# Designing a minibinder against Nuclear receptor 2C2-associated protein

A loop arginine, set close to two consecutive phenylalanines, marks this site on the target, Nuclear receptor 2C2-associated protein. The binder is a helical miniprotein of 64 residues. Every structure and outcome here is computed, and none rests on a binding measurement.

Target sequence: MTQSLVCPDTVSRVSSVLNRNSRQFGKKHLFDQDEETCWNSDQGPSQWVSLEFPQCVQITQLQVQFQGGFSSRHSCLEGSRGGEALSKIVDFYPEDTNALQTFSIPTMEVDRLKLTFEDTTDFFGRVVIYHLRVLGEKAG

Starting binder: RSREEVEEVLSKLEWLIENLEKLGYSVEKFKEYIARKFEEAGSFEIFQQYVDEYVLFVKEKLAQ

This is the structural model for those sequences.
């Protein structure tokens, strides 16, 4: 059954947080299911999120909800397993809207992921993301 | 769009321009960018959201 793969034991990192204010703008807001909170990056030429799962997972879908005007026109998903170097899985091209957007991913077994958000729509190169959902099945 | 809402957005833009200059950002590039966002916005409400997010950014940078 397809389910959210991010769990309390998943290690997450982000490229930056506005003013290093993790309480208000930090990465935990990507996964807290709270429509009022978000990860608000700081300025930069690109932004990223990395995830390390406690076990291998089979990803099938991403869902991302940006703040329109603070999104990415070109995003890249990379993954690996077993300590190997990250390799590209897919490029995807979000629309610059507030909608929760769904992207189908080739089924792939990984224990690490990195999403890189390029060609950002903000003057300062920031992204503002309310939800990031990684969907699939735990490897069994 | 009410006159009060438009005046509030214009006041925020003036505040942004003054404070972006103090922080060392290109005011001219920002003005070109925000004018394009005004033309691209599908509604006044969406444009208000852009302006409010930039105000938040500048307030956080001023608080450093």
């Amino acid at each position: 059954m397809t389910q959210s793969l991010v769990c309390p034991d998943t290690v997450s990192r982000v490229s930056s947080v506005l003013n290093r204010n993790s309480r208000q703008f930090g990465k935990k807001h990507l996964f807290d299911q709270d429509e009022e909170t978000c990860w608000n990056s700081d300025q930069g030429p690109s932004q990223w999120v990395s995830l390390e799962f406690p076990q291998c997972v089979q990803i099938t879908q991403l869902q991302v909800q940006f703040q329109g005007g603070f999104s990415s026109r070109h995003s890249c998903l990379e993954g690996s397993r077993g300590g190997e170097a990250l390799s590209k899985i897919v490029d995807f091209y979000p629309e610059d809207t507030n909608a929760l957007q769904t992207f189908s991913i080739p089924t792939m077994e990984v224990d690490r992921l990195k999403l890189t958000f390029e060609d950002t729509t903000d003057f300062f190169g920031r992204v503002v993301i309310y939800h990031l959902r990684v969907l699939g099945e735990k490897a069994g | 769009r009410s006159r009060e809402e438009v005046e509030e957005v214009l006041s925020k833009l003036e505040w942004l321009i003054e404070n972006l200059e103090k922080l060392g950002y290109s005011v001219e590039k920002f003005k070109e960018y925000i004018a394009r966002k005004f033309e691209e916005a599908g509604s006044f409400e969406i444009f208000q959201q852009y302006v409010d997010e930039y105000v938040l950014f500048v307030k956080e940078k001023l608080a450093q």

Each variant is made from, and compared with, the best design so far, called the baseline. Substitutions are always in the binder.

## Around the target's phenylalanine loop

What does F57Y, an added hydroxyl on helix 3, do? It lowers predicted affinity. Like Phe57, the tyrosine rests against target Leu18, Phe124 and Arg126, and it adds a hydrogen bond to target Gln43. However, binder Gln64 loses its hold on target Asn19. The new bond may not repay the cost of partly burying a hydroxyl.

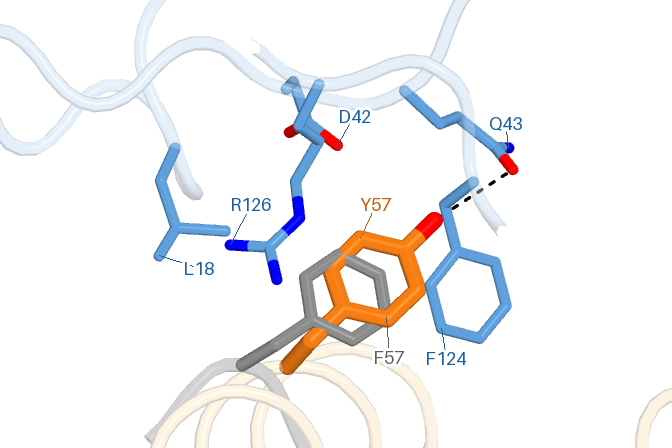
F57Y, with the old side chain gray, the new one orange, and target Leu18, Asp42, Gln43, Phe124 and Arg126 blue. Here and below, any dashes link polar atoms that lie close in one sampled model; the discussion ignores those that don't recur across predictions.

How does a smaller ring on helix 2, Y33H, fare? Predicted affinity is higher, and this variant becomes the baseline. Histidine keeps tyrosine's packing against target Asp122 and Phe123 but drops its hydrogen bonds to that loop's backbone. Binder Tyr54 also loses its bonds to the loop, while binder Lys37 gains one to the backbone of target Thr121, and binder Tyr50 and Phe57 gain packing. The compact ring may let its neighbours settle better.

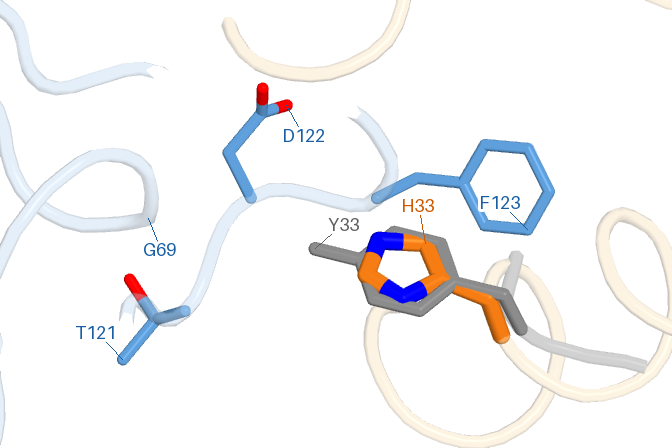
Y33H beside target Gly69, Thr121, Asp122 and Phe123.

What if that ring becomes nonpolar, through H33F? The substitution is predicted to destabilize the complex. Both rings lie against target Asp122 and Phe123. Binder Tyr54 recovers its hydrogen bonds, but the packing just gained, binder Tyr50 on target Phe70 and binder Phe57 on target Gln43, disappears. With tyrosine and phenylalanine both behind histidine, ring size is a plausible cause.

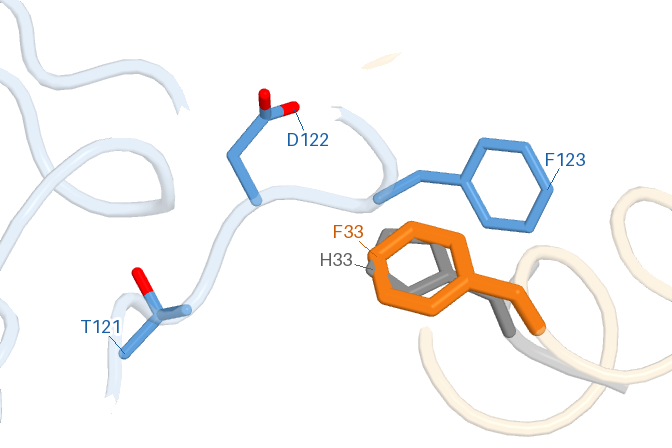
H33F beside target Thr121, Asp122 and Phe123.

One turn along helix 2, what follows from K37T? Predicted affinity is much lower. Binder Lys37 forms a salt bridge with target Asp96 and hydrogen bonds to the backbone of target Gly69 and Thr121, whereas threonine makes no lasting contact. Lysine's reach and positive charge both seem suited to this group of oxygen atoms.

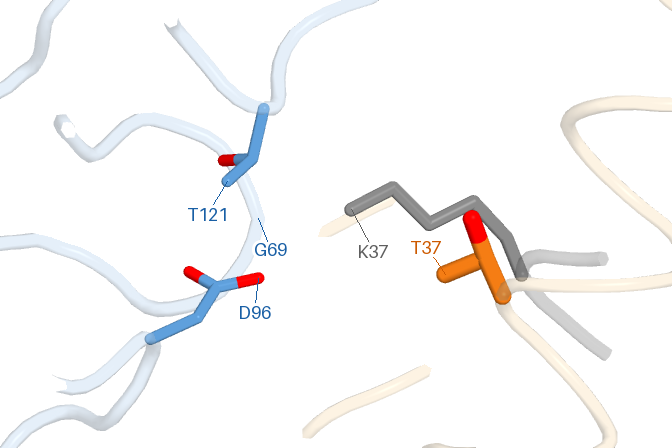
K37T with target Gly69, Asp96 and Thr121.

What happens when H33G+F57T removes a ring from each of helices 2 and 3? The pair is predicted to destabilize the complex. Glycine gives up the packing on target Asp122 and Phe123 and only grazes Thr121, while threonine retains just target Phe124. The binder shifts, and its Arg36 replaces its Lys37 as the partner of target Asp96. Lost packing probably matters, as may glycine's weak helix propensity, but the two substitutions cannot be separated.

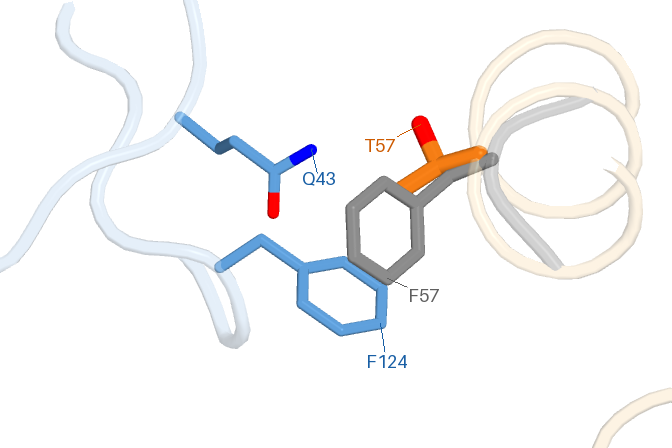
F57T near target Gln43 and Phe124, with the old binder laid onto the new pose.

## Along the binder's third helix

What is the effect of removing a charge with E53N? It is predicted to stabilize the complex and is carried forward. Binder Glu53 has a salt bridge with target Arg126 and a hydrogen bond to target Asn40. Asparagine instead hydrogen bonds to target Gln67 and Arg126, still touching Phe70, and binder Tyr54 regains its bonds to the phenylalanine loop. A short amide that both donates and accepts hydrogen bonds may fit here better than a carboxylate, which is costly to strip of water.

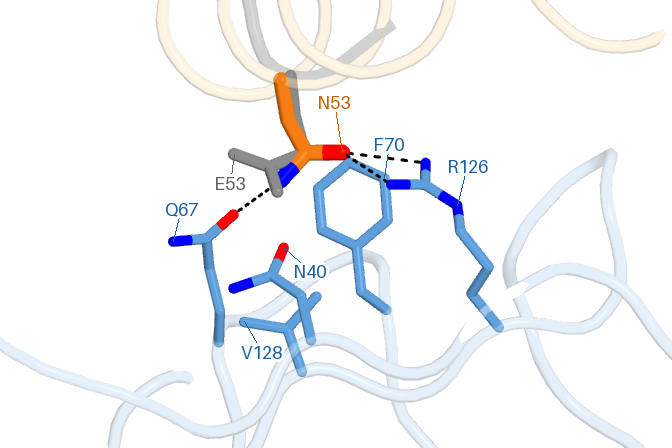
E53N among target Asn40, Gln67, Phe70, Arg126 and Val128.

How does E60Y, near the end of this helix, compare? Predicted affinity is lower. Tyrosine covers target Leu18, Asn19 and Phe25 as glutamate does, but the hydrogen bonds to Asn19 vanish. The added ring apparently cannot make up for them.

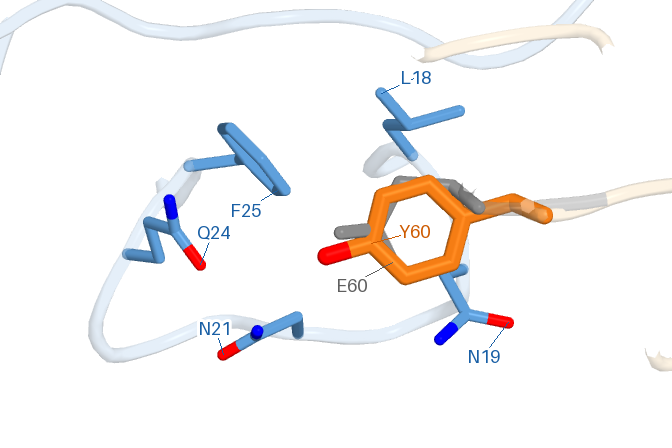
E60Y near target Leu18, Asn19 and Phe25.

What comes of E45R+Y54Q, both on helix 3? Predicted affinity is higher, and both substitutions join the baseline. Neither residue at binder position 45 holds a contact with the target. Binder Gln54 keeps tyrosine's packing on target Phe70 and Phe124 and its hydrogen bond to Asp122, but lets go of Phe123. Binder His33 now bonds to the backbone of target Thr121 and Phe123, binder Ile46 meets target Gly68, and binder Glu40 no longer sits near the like charge of target Asp96. The slimmer glutamine may permit this rearrangement, though neither substitution can be credited alone.

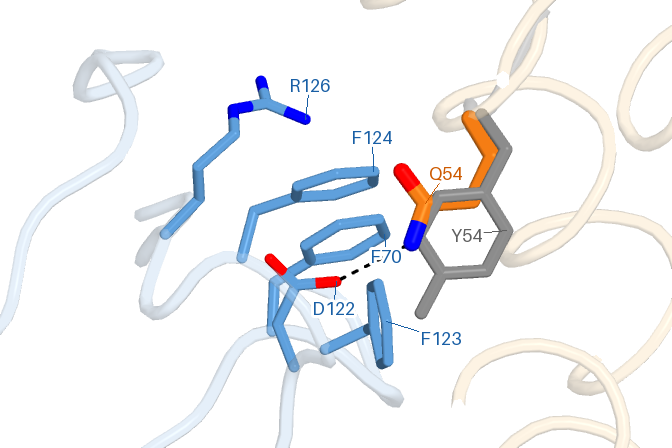
Y54Q with target Phe70, Asp122, Phe123, Phe124 and Arg126.

## The binder's outer surface and the rim near target Phe25

Does reversing a charge on helix 1 with E21K matter? Predicted affinity is about the same, so the baseline stays. Neither side chain makes a lasting contact with the target, which probably explains the indifference.

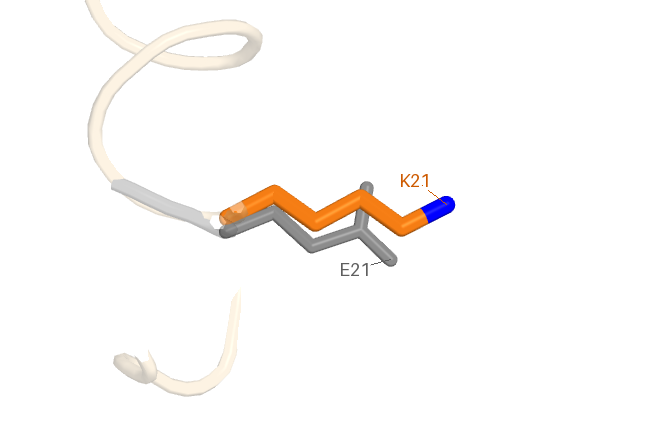
E21K, with no target residue close enough to draw.

What about E39L+L56I, on helices 2 and 3? Predicted affinity is essentially unchanged, and neither is kept. Binder position 39 stays out of the interface, while isoleucine at 56 leans on target Phe25 just as leucine does. Binder Glu60 gains packing on target Asn19 without evident benefit.

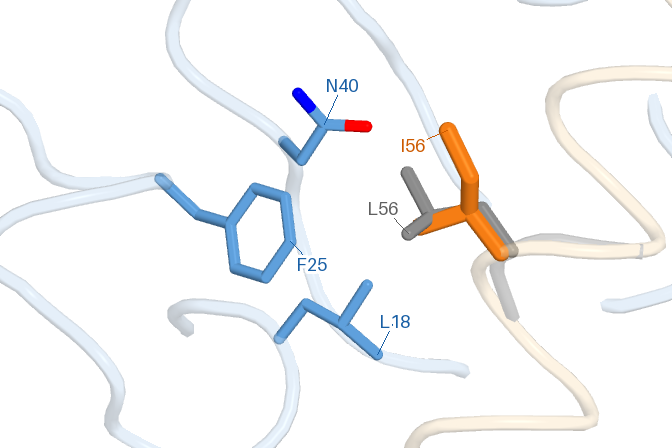
L56I, from E39L+L56I, near target Leu18, Phe25 and Asn40.

And if the partner substitution is on helix 1, in K12N+L56I? The complex is predicted to be about as stable as the baseline, which stands. Neither lysine nor asparagine at 12 engages the target, and isoleucine again meets target Phe25. Binder Gln49 loses its hydrogen bond to the backbone of target Gly68 at no apparent cost.

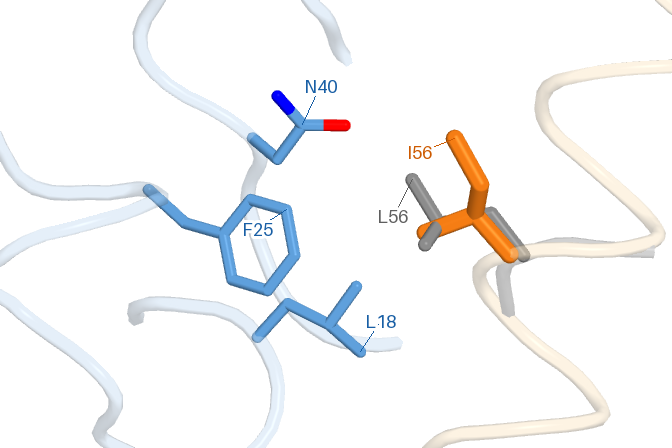
L56I, from K12N+L56I, near target Leu18, Phe25 and Asn40.

What does L56I do alone? It leaves predicted affinity about level and is not adopted. Target Phe25 accepts either branched hydrophobic side chain. This suggests that the two preceding pairs hide no large effects that cancel each other.

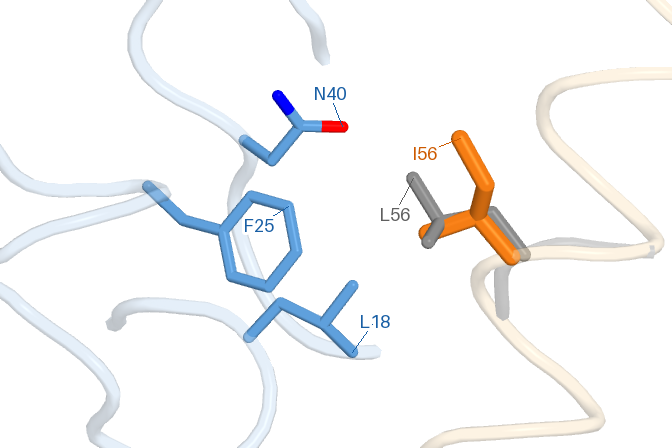
L56I alone, near target Leu18, Phe25 and Asn40.

## Facing target Arg126 and Gln67

How do two new acids on helix 3, Q49E+F57E, fare? They are predicted to destabilize the complex greatly. Binder Gln49 lies against target Gln67 and hydrogen bonds to target Asn98 and the Gly68 backbone, whereas glutamate merely brushes Gln67. Binder Glu57 gains a salt bridge with target Arg126, but loses the ring's contacts with target Leu18 and Gln43 and sits near negatively charged target Asp42. The combined losses and repulsion seem to outweigh the salt bridge.

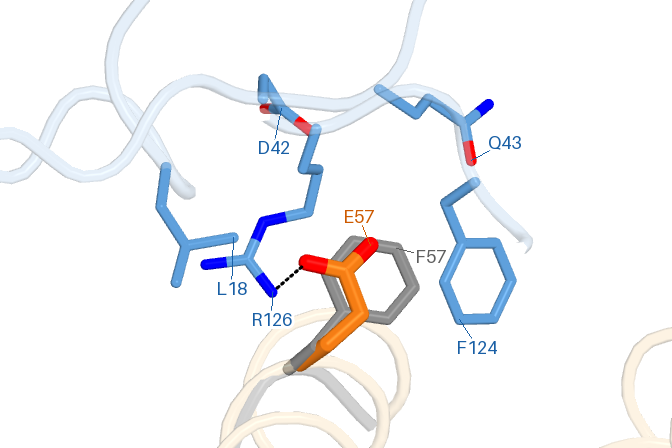
F57E among target Leu18, Asp42, Gln43, Phe124 and Arg126.

What if N53E restores the original glutamate in the present baseline? Predicted affinity is far lower. Binder Asn53 by now hydrogen bonds to target Asn40, Gln67 and Arg126. Glutamate keeps the Asn40 bond and the packing on target Phe70 and forms a salt bridge with Arg126, but loses Gln67. Binder Lys37 and Gln49 also lose bonds to the target backbone. Tested in both directions, the amide wins, perhaps because it fits the surrounding network better.

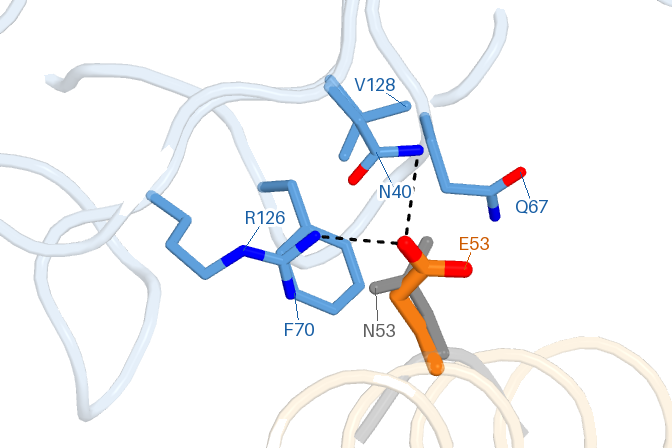
N53E among target Asn40, Gln67, Phe70, Arg126 and Val128.

Where does I46S+F57Y, adding two hydroxyls to helix 3, lead? It leads to lower predicted affinity. Serine gives up isoleucine's packing on target Gly68 and scarcely reaches target Asn98. Tyrosine keeps target Leu18, Phe124 and Arg126 but loses contact with Gln43. Since F57Y alone is unfavorable in the starting design, it may contribute here too.

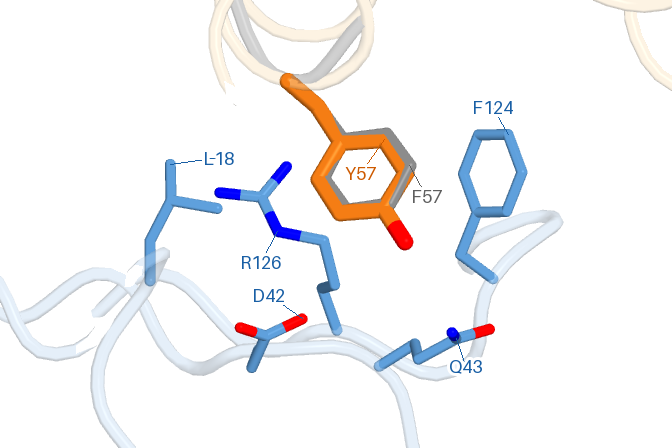
F57Y, from I46S+F57Y, among target Leu18, Asp42, Gln43, Phe124 and Arg126.

What results from L20A+N53R, which shrinks a residue on helix 1 and enlarges one on helix 3? Predicted affinity is much lower. No reliable binding arrangement emerges, so the new contacts cannot be read. In the baseline, binder Leu20 rests on target Phe124 and binder Asn53 sits within its hydrogen bond network. Alanine may leave a gap, and arginine may crowd that network or repel target Arg126, but both ideas are conjecture.

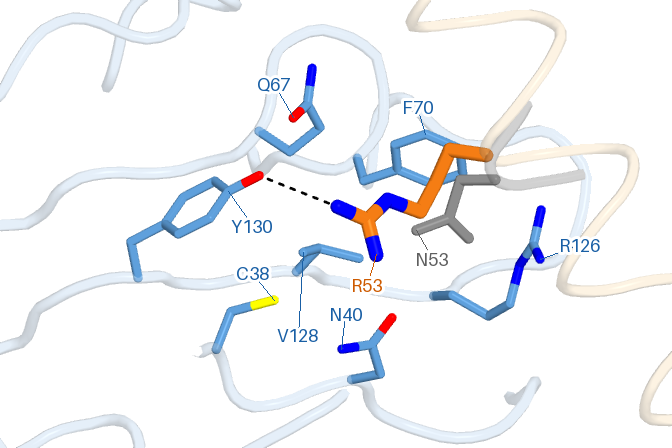
N53R with target Asn40, Gln67, Phe70, Arg126 and their neighbours.

## Helix 1 and the target's loops

Does trimming helix 1 with I17V make a difference? Predicted affinity hardly moves, and the baseline is retained. Neither residue has a steady partner on the target, and the binder seems to tolerate the loss of one carbon.

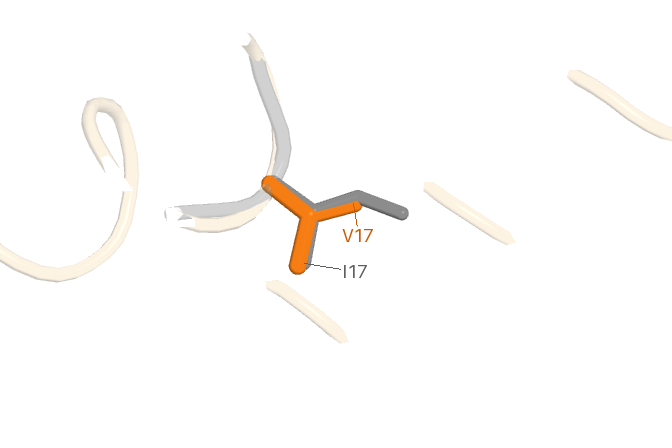
I17V, with no target residue close enough to draw.

How does K29A+H33Y on helix 2 turn out? It is predicted to destabilize the complex severely. Alanine, like binder Lys29, touches target Phe123. Tyrosine keeps histidine's packing and its bond to the backbone of target Thr121, while the other backbone bond moves from target Phe123 to Asp122. These modest differences do not explain so large a loss, although its direction agrees with the earlier preference for histidine.

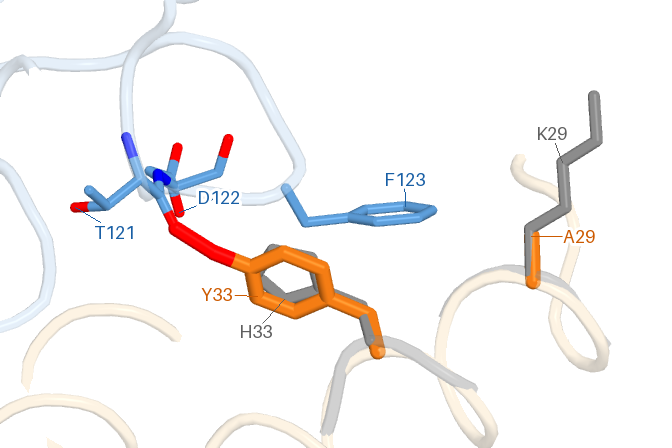
K29A+H33Y beside target Thr121, Asp122 and Phe123.

What does I46A, early in helix 3, do? Predicted affinity is lower. Isoleucine lies against target Gly68, where the lack of a side chain exposes backbone, and alanine loses that contact. Binder His33 and Gln49 also lose bonds to the target backbone, although Gln49 gains one to target Tyr130. The serine variant shows the same pattern, suggesting that bulk at position 46 helps seat the helix.

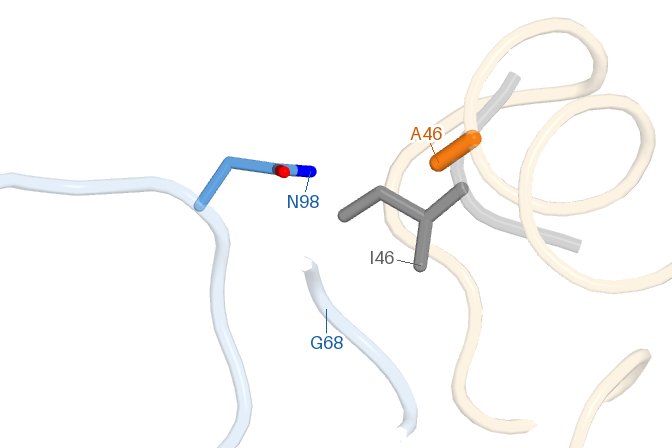
I46A near target Gly68 and Asn98.

## The whole interface

The best design carries Y33H+E45R+E53N+Y54Q. Its interface is modelled with confidence, and its predicted affinity is much higher than that of the starting binder.

Final binder: RSREEVEEVLSKLEWLIENLEKLGYSVEKFKEHIARKFEEAGSFRIFQQYVDNQVLFVKEKLAQ

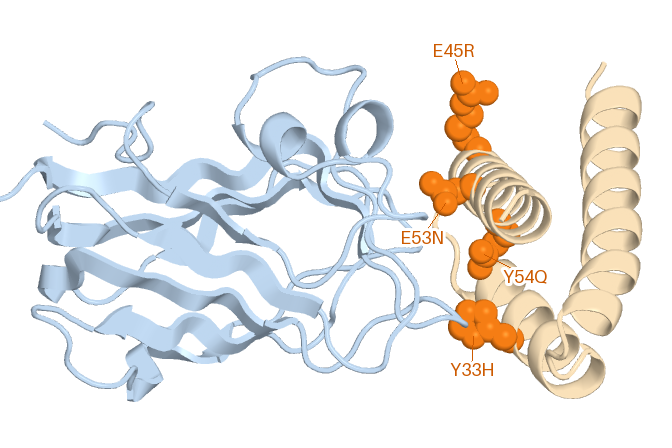
The final complex, with the target pale blue, the binder pale orange, and side chains that differ from the start as orange spheres.

The predictions favor a binder that surrounds the target's loop phenylalanines and meets nearby polar groups with compact side chains. Binder Lys29, Phe30 and His33 cover target Phe123, while binder Leu20, Tyr25, Gln54 and Phe57 cover target Phe124.

On helix 2, single substitutions support histidine over larger rings at 33, and a long, positive lysine at 37 to reach target Asp96. On helix 3, they support bulky isoleucine at 46 against target Gly68, a short neutral amide at 53 between target Gln67 and Arg126, phenylalanine at 57, and glutamate at 60 to hydrogen bond with target Asn19. Binder Arg45 and Gln54 are favored as a pair. Position 56 accepts leucine or isoleucine, and the substitutions tried at 12, 17, 21 and 39 matter little.

The predictions argue against shortening binder residues 37 or 46, placing tyrosine at 57 or 60, and trading a fitted amide or ring for an acid to pair with target Arg126. That arginine appears better served by a neutral hydrogen bond partner and an aromatic neighbour than by a salt bridge.